The target is a winged helix-turn-helix transcriptional regulator from a Bacillota bacterium.

Target sequence: MRELVRVYKALSDESRLRILAALADTRYGVCDLARHLGLSQPTLSHHLKILRDTGLVSAERDGPSTYCTLNAEAFERYGICIDKLLTRCRQTAWKTTTE

Starting nanobody, numbered sequentially along the chain: QVQLVESGGGLVQAGGSLRLSCAASGRPISDYAMGWFRQAQGKEREFVATILGRLGRTYYTNSVKGRFTISRDDATNTVYLQMNSLKPEDTAIYYCAALSGGGGGDYFREGEYPYWGQGTQVTVSS

Computed backbone of the complex, before any changes:
């Protein structure tokens, strides 16, 4: 119960939902993700730490860059349907930036 | 980086089926948007199908919906294109492509994909 509450608190943020929407489609290097979302790197690092502490996002160094990926198994473990979550995010709050 | 090798092309009669394979090495394909594109002689390369990221969402161009199925096997790091009810209009070189991060979310546009295979020829005779 408390672990689930922490997960839902991590999901209760516009920027973190945008991060998850991007990672649902591909992995991202941290710099590329910040640029894609229009966030400063310190701001992105803050949000990524929250998501990583819950296990929803993983980070891994690959050469000179750190890459972020969505941990689909963590969502399944918490019983969260990420497709439905991201559909609302894409439909109401965010539009894909150009093309 | 990821390297892509297509196979499975050939000559088939109209109404027939083929399954194309795209073997990837270097990185897990679940990290990428994986796409199939095709180029008929004298035409520009066009989008056929894509399978996205860890959730495996799929999209198809309208002319192949219901006939083609994109899938993948993460254990063998391979993407497939099952092509059924083939028509002469499907004759083309088919290319596998991969996209990691950065693109503006336009997985249908060939210019967004930095990684490509060599292509495999599909010929559908009438």
């Amino acid at each position: 119960m408390r672990e689930l509450v922490r997960v839902y608190k991590a999901l209760s943020d516009e920027s973190r939902l945008r991060i998850l929407a991007a990672l649902a489609d591909t992995r991202y290097g941290v710099c590329d993700l910040a640029r894609h979302l229009g966030l400063s790197q310190p701001t992105l690092s803050h949000h990524l730490k929250i998501l990583r502490d819950t296990g929803l996002v993983s980070a891994e160094r690959d050469g000179p860059s750190t890459y972020c990926t969505l941990n689909a198994e963590a969502f399944e473990r918490y019983g969260i349907c990420i497709d439905k979550l991201l559909t609302r995010c894409r439909q109401t709050a965010w539009k894909t930036t150009t093309e | 980086q990821v390297q892509l090798v297509e196979s499975g092309g050939g000559l088939v009669q109209a109404g027939g089926s083929l399954r194309l394979s795209c073997a990837a090495s270097g990185r897990p394909i679940s990290d990428y948007a994986m796409g199939w594109f095709r180029q008929a002689q004298g035409k520009e390369r066009e989008f056929v199908a894509t399978i996205l990221g860890r959730l495996g969402r799929t999209y198809y161009t309208n002319s192949v919906k219901g006939r083609f199925t994109i899938s993948r096997d993460d254990a063998t790091n391979t993407v497939y294109l099952q092509m059924n009810s083939l028509k002469p209009e499907d004759t083309a070189i088919y290319y596998c492509a991969a996209l990691s991060g950065g693109g503006g979310g336009d997985y249908f546009r060939e210019g967004e994909y930095p990684y490509w295979g060599q292509g495999t020829q599909v010929t559908v005779s009438s």

All structures here are predicted, and the binding outcomes are computed from them rather than measured.

## Candidate 1

What happens when Y107I/F108T replaces two aromatic residues in the binder's CDR3 with smaller, branched ones?

Prediction: The pair is predicted to improve binding and gives the new working design. Y107 packs against target D25 and hydrogen-bonds to it, while F108 has no steady partner. The pose now shifts: I107 lies against target W94 and T96 and pairs its backbone with that of K95, while T108 touches target T96 and bonds to the T97 backbone. Binder L99 and D106 also gain contacts along this tail. That grip probably outweighs a lost salt bridge from binder R57 to target D83, though neither mutation can be credited alone.

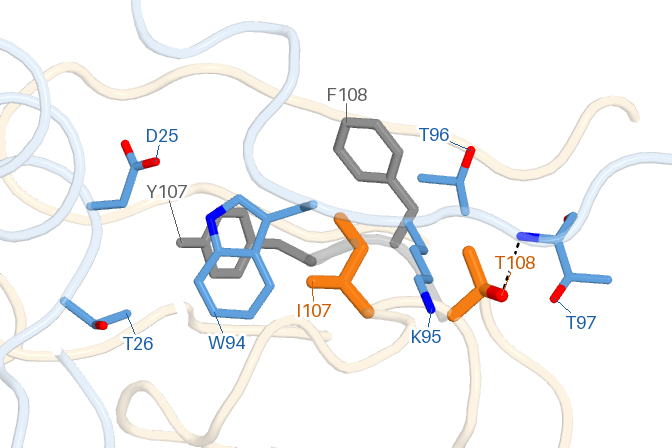
Y107I/F108T near target D25 and W94 to T97, with old side chains gray, new ones orange and target residues blue. In every panel, a dashed line is a polar contact in that particular model; the text goes by what most predictions agree on, which may be fewer bonds.

## Candidate 2

How does Y32D, an aspartate for a tyrosine in CDR1, affect the working design?

Prediction: Binding is predicted to be severely impaired. Y32 only grazes target D25, T26 and R27, yet the mutant has no reliable pose. Such light contacts do not explain the loss. The ring may support the loop, or the new charge may be unwelcome near target D25.

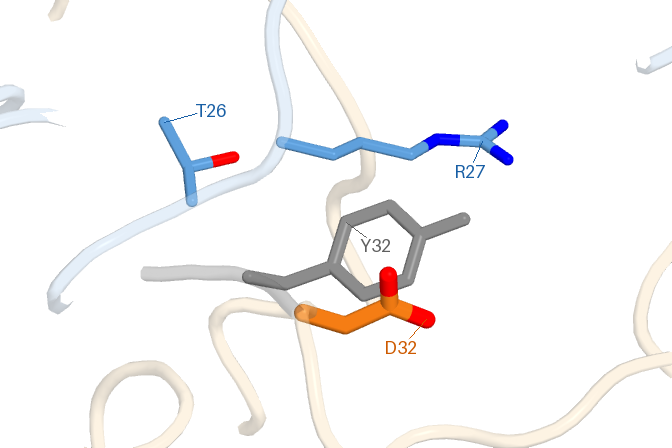
Y32D beside target T26 and R27.

## Candidate 3

G101Q/T108A adds one CDR3 side chain and trims another. What follows?

Prediction: This is predicted to be very harmful. The backbone of G101 hydrogen-bonds to target T26 and R27, and T108 holds target T96 and T97. With both changed, the binder cannot be placed confidently. Glutamine may crowd a close backbone approach, and alanine lacks threonine's hydroxyl, so either could be responsible.

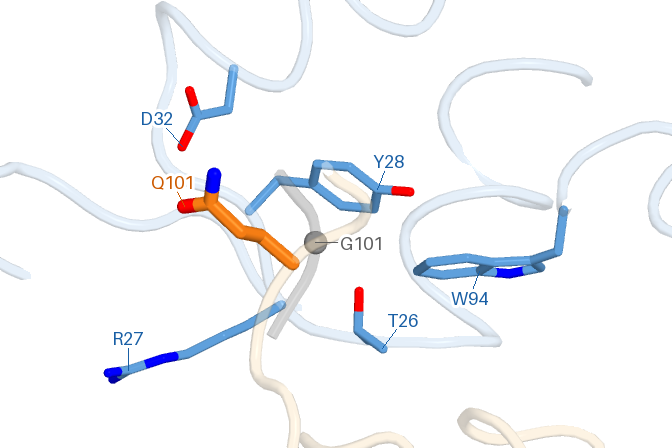
G101Q overlaid on the earlier pose, near target T26, R27 and Y28.

## Candidate 4

What comes of removing two negative charges, in CDR1 and CDR3, with D31Y/D106S?

Prediction: The mutations are predicted to impair binding greatly. D31 packs against target R27 and pairs backbones with it, while D106 touches target K95 and T96 and hydrogen-bonds to T97. No convincing complex emerges for the mutant. Tyrosine might be too bulky, or serine too short to maintain the hold on the tail.

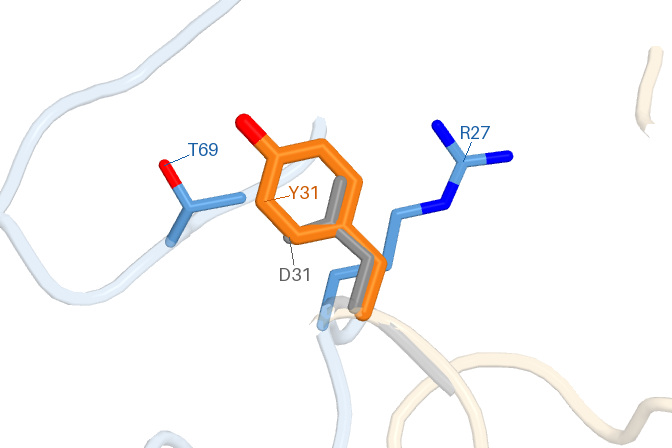
D31Y superimposed on the earlier pose, with target R27 and T69.

## Candidate 5

How does CDR2 respond to G53W/Y59P?

Prediction: The combination is predicted to be highly harmful. G53 makes a backbone hydrogen bond with target D25, and Y59 rests on target T96. The candidate finds no dependable binding mode. Tryptophan demands far more room than glycine, while proline restricts the backbone and removes its amide hydrogen, making both plausible causes.

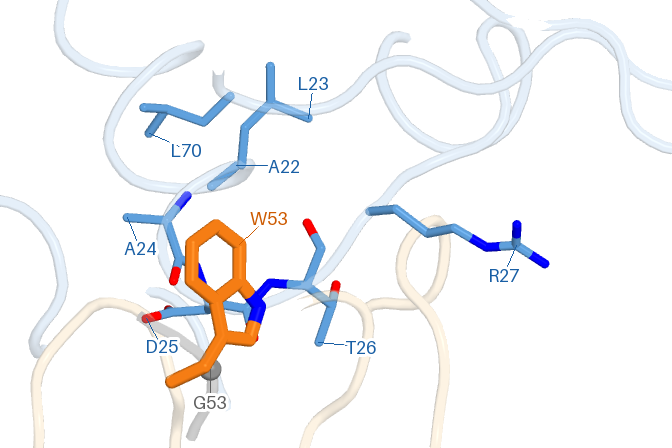
G53W placed on the earlier pose, among target A24, D25, T26 and L70.

## Candidate 6

What does a charge in CDR2, introduced by L52E, do?

Prediction: It is predicted to impair binding sharply. L52 packs against target D25, and the glutamate version has no settled pose. The likely reason is that two carboxylates would repel each other and be costly to shield from water, whereas leucine brings no charge to this spot.

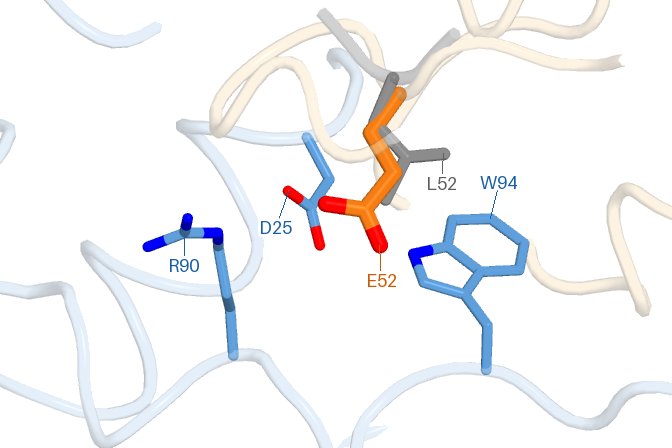
L52E set into the earlier pose, with target D25, R90 and W94.

## Candidate 7

D31Q puts a longer, neutral side chain in CDR1. How does it fare?

Prediction: D31Q is predicted to be helpful and joins the working design. Q31 keeps aspartate's packing and backbone bond with target R27, and also reaches target T69 and hydrogen-bonds to E60. An amide can donate a hydrogen bond to a carboxylate that aspartate would repel, which may explain the gain. Elsewhere, binder R27 gains a bond to the backbone of target R61, and binder S100 gains one to target R27.

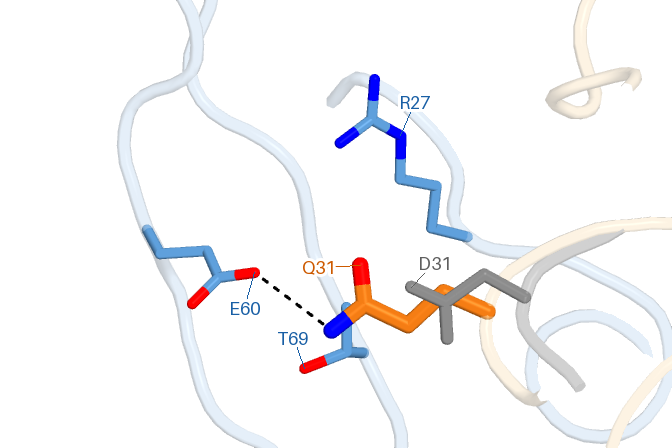
D31Q with target R27, E60 and T69.

## Candidate 8

Does shortening a hydrophobic CDR3 side chain with L99V matter?

Prediction: Yes, it is predicted to be very harmful. L99 leans on target W94, and with valine there is no trustworthy pose. Valine is shorter and branches nearer the backbone, so it probably cannot meet the indole ring as leucine does.

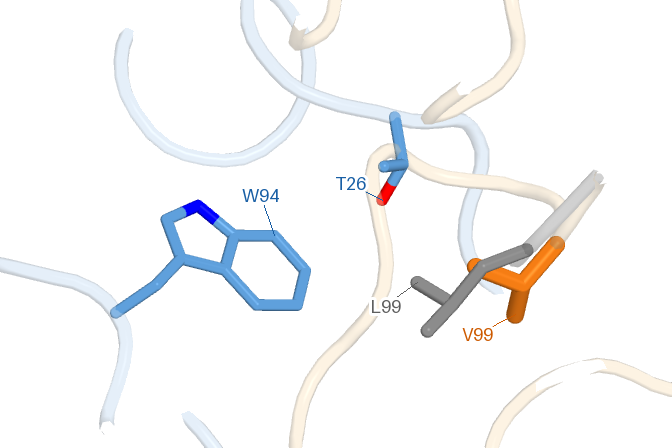
L99V overlaid on the earlier pose, beside target T26 and W94.

## Candidate 9

What is the effect of Q31R/Y115P, an arginine in CDR1 and a proline in CDR3?

Prediction: Together they are predicted to impair binding badly. R31 keeps the backbone bond with target R27 and forms a salt bridge with target E60, but gives up glutamine's packing. P115 loses tyrosine's hydrogen bond to target R27. Binder R27 also loses its salt bridge with target D62, and binder G101 its bond to target T26. New contacts from other CDR1 residues apparently do not compensate, and the damage cannot be assigned to one mutation.

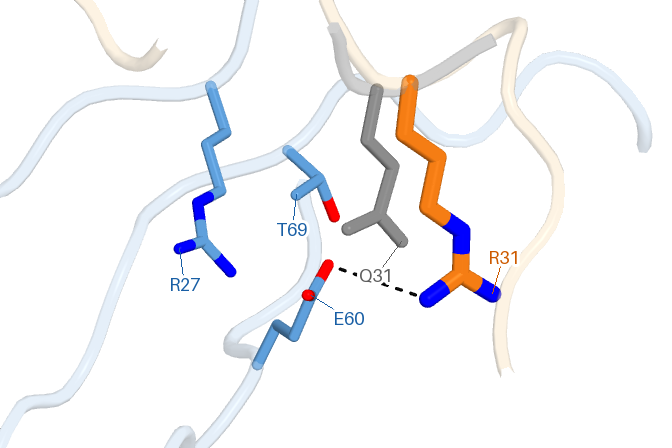
Q31R with target R27, E60 and T69.

## Candidate 10

Y59F removes a single hydroxyl from CDR2. What is the result?

Prediction: Binding is predicted to improve, so F59 is carried forward. In the design it is compared with, Y59 only brushes target W94 and T96, whereas F59 packs against T96. Without a hydroxyl that needs water or a polar partner, the ring may settle more easily against the threonine.

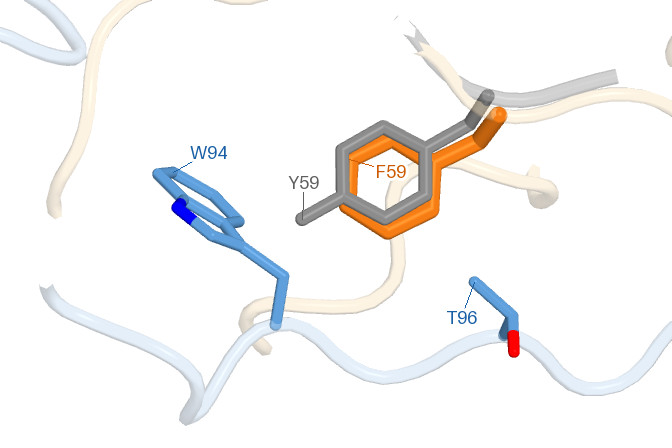
Y59F next to target W94 and T96.

## Candidate 11

How does another phenylalanine in CDR2, from L55F, perform?

Prediction: L55F is predicted to be harmful. Leucine touches target A24 and D83, and phenylalanine adds target I82 and R90. However, hydrogen bonds disappear between binder G104 and target K95 and between binder Y115 and target R27. The larger ring may gain local contact by nudging CDR3 out of place.

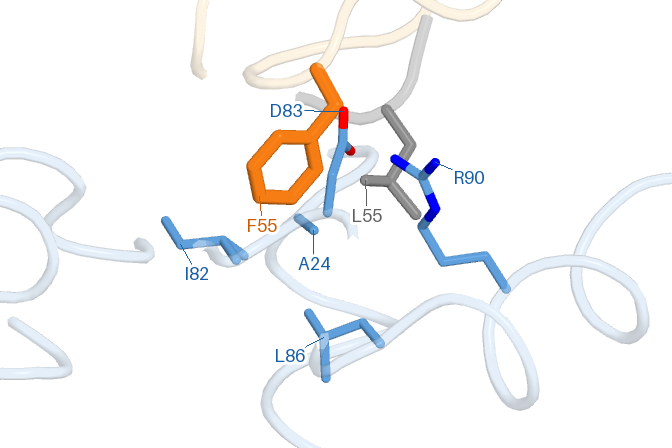
L55F among target A24, I82, D83 and R90.

## Candidate 12

What if two CDR3 glycines acquire side chains through G101S/G104Y?

Prediction: The pair is predicted to impair binding severely. Both glycines bond through their backbones, G101 to target T26 and R27, and G104 to target K95. The mutant cannot be positioned with confidence. Candidate 3 also changes G101, suggesting little room there, but neither candidate tests that position alone.

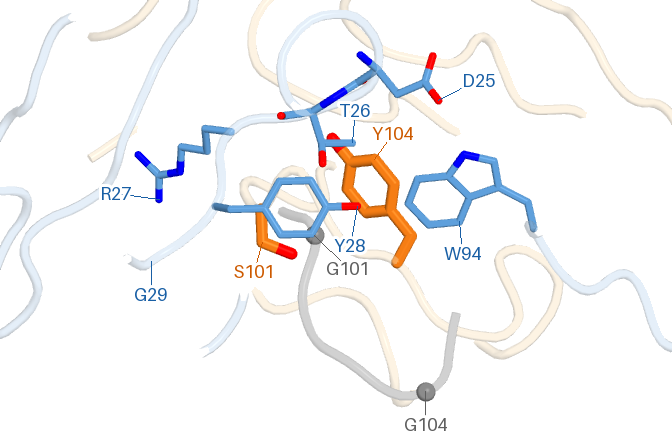
G101S/G104Y laid over the earlier pose, near target T26, R27, Y28 and W94.

## Candidate 13

What does G53V do in CDR2 as a single mutation?

Prediction: It is predicted to be strongly harmful. G53 pairs its backbone with that of target D25, and valine leaves no credible pose. The close approach or the loop's shape probably requires glycine, which also fits the candidate containing G53W.

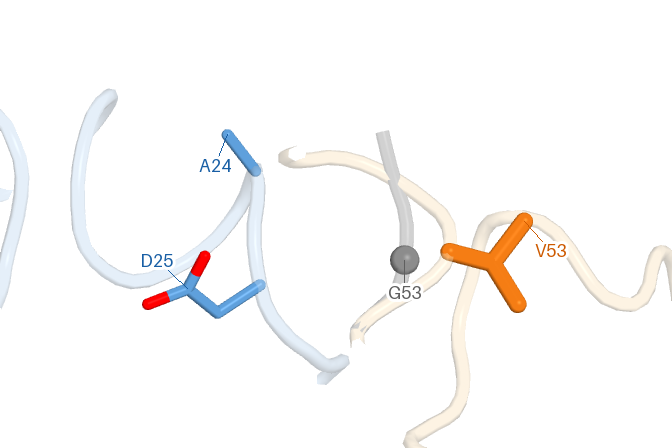
G53V on the earlier pose, beside target A24 and D25.

## Candidate 14

How does removing a CDR1 hydroxyl with Y32F turn out?

Prediction: Binding is predicted to be greatly impaired. In the current working design, Y32 packs against target R27 and hydrogen-bonds to it, while the F32 version has no well-defined pose. The hydroxyl appears important, and the Y32D result suggests that polarity alone is not enough. The same substitution thus has opposite effects at binder positions 32 and 59.

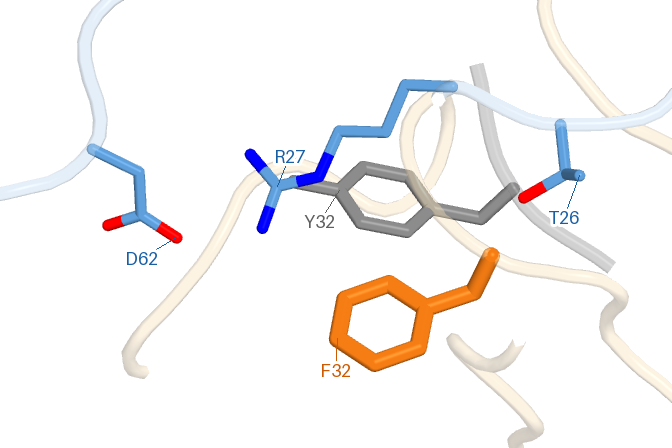
Y32F near target T26, R27 and D62.

## Candidate 15

F59L exchanges a CDR2 ring for an aliphatic side chain. What changes?

Prediction: The exchange is predicted to be very harmful. L59 still touches target T96, and binder R57 gains a salt bridge with target D25. But contacts vanish in all three binder loops: R27 with target R61, R54 with target A24, and G105 with target K95. The ring may help set the angle of the whole binder.

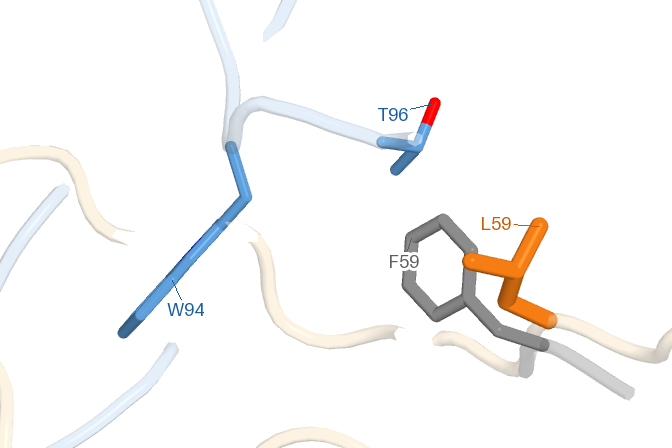
F59L beside target W94 and T96.

## Candidate 16

What happens when L99Q makes this CDR3 position polar?

Prediction: L99Q is predicted to impair binding heavily. Leucine packs against target W94, whereas glutamine only skims it and target T26. Taken with L99V, this suggests that the site needs both reach and a nonpolar surface.

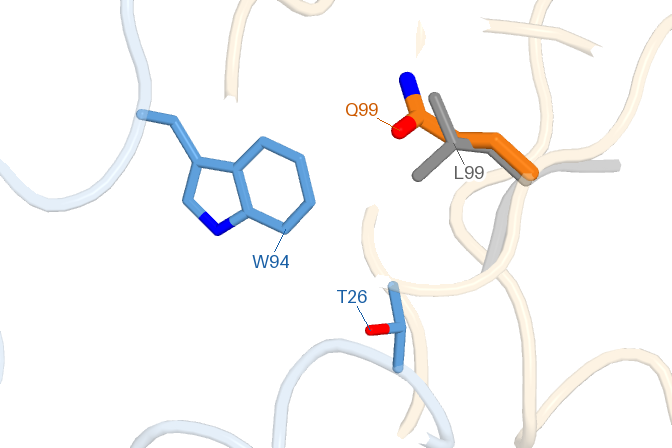
L99Q with target T26 and W94.

## Candidate 17

A33I/T108I places isoleucines in CDR1 and CDR3. How do they do?

Prediction: They are predicted to be harmful. A33 has only glancing contacts, while I33 packs against target T26 and W94, and binder L99 loses its own contact with W94. I108 touches target T96 and T97 but lacks threonine's hydrogen bonds to T97, and binder D106 loses one there too. Competition for the tryptophan or the missing bonds could account for the result.

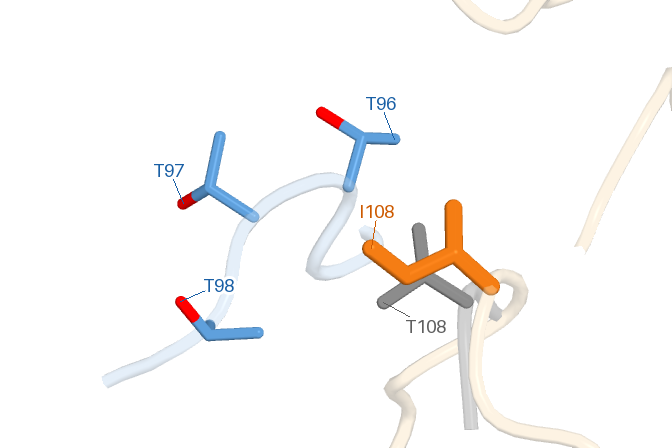
T108I alongside target T96, T97 and T98.

## Candidate 18

What follows from L55R/S100G, which adds a charge to CDR2 and removes a CDR3 side chain?

Prediction: This candidate is predicted to impair binding drastically. L55 lies against target A24 and D83, and S100 hydrogen-bonds to target R27. The mutant's placement is uncertain. Arginine could in principle pair with target D83 but may be repelled by target R90, while glycine removes a hydroxyl and may loosen the loop.

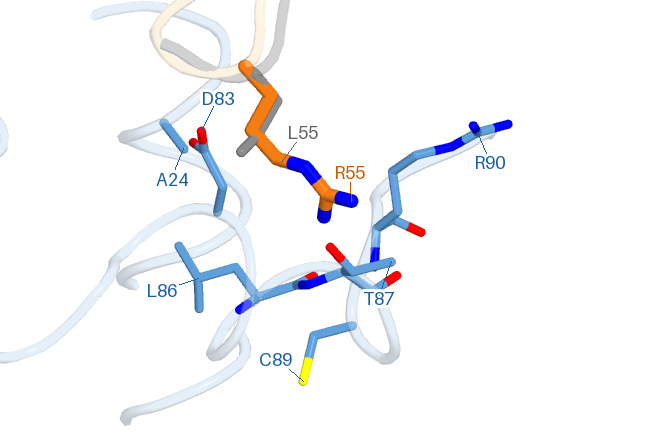
L55R superimposed on the earlier pose, near target A24, D83 and R90.

## Candidate 19

How does the working design respond to R54I/G104H, in CDR2 and CDR3?

Prediction: The pair is predicted to be helpful and is kept. I54 retains arginine's packing and backbone bond with target A24, and exchanges target I82 for L70, a plausible hydrophobic match. H104 preserves glycine's backbone bond to target K95. The contacts change at position 54, but the two mutations are not tested separately.

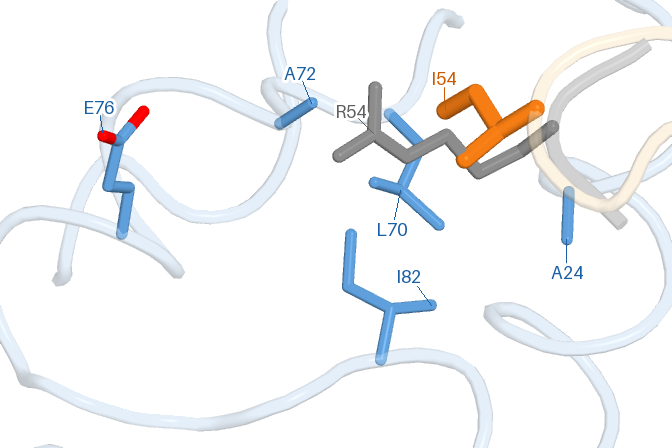
R54I among target A24, L70, A72 and I82.

## What this target wants

Candidate 19 is the best design overall. It carries D31Q/R54I/Y59F/G104H/Y107I/F108T and is predicted to bind far better than the starting nanobody.

Final sequence: QVQLVESGGGLVQAGGSLRLSCAASGRPISQYAMGWFRQAQGKEREFVATILGILGRTFYTNSVKGRFTISRDDATNTVYLQMNSLKPEDTAIYYCAALSGGGHGDITREGEYPYWGQGTQVTVSS

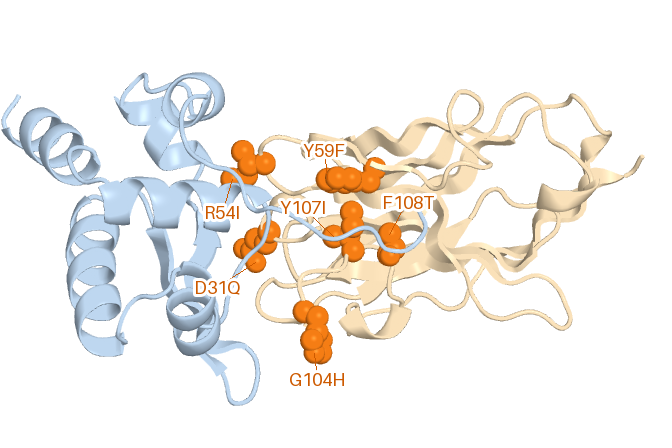
The final complex, with the target pale blue, the binder pale orange and side chains that differ from the start as orange spheres.

The predictions favor a binder that holds two stretches of the target. Along target A24 to R27, binder positions 31, 53, 54 and 101 supply backbone hydrogen bonds, with glycine preferred at 53 and probably at 101. Around target R27, the favored side chains are neutral and polar: binder Q31, Y32, S100 and Y115. Binder R27 supplies a positive charge for target E60 and D62, while nonpolar L52, I54 and L55 in CDR2 cover target A24, D25, L70 and I82.

Along target W94 to T98, the predictions favor hydrophobic packing from binder F59, L99 and I107, backbone bonds to target K95, and hydrogen bonds from binder D106 and T108 to target T97.

They argue against an acid at binder position 52, added bulk at 53 or 55, replacing Y32, removing the ring at 59, and a shorter or polar residue at 99. A new salt bridge or extra packing is not expected to help when it costs established contacts elsewhere.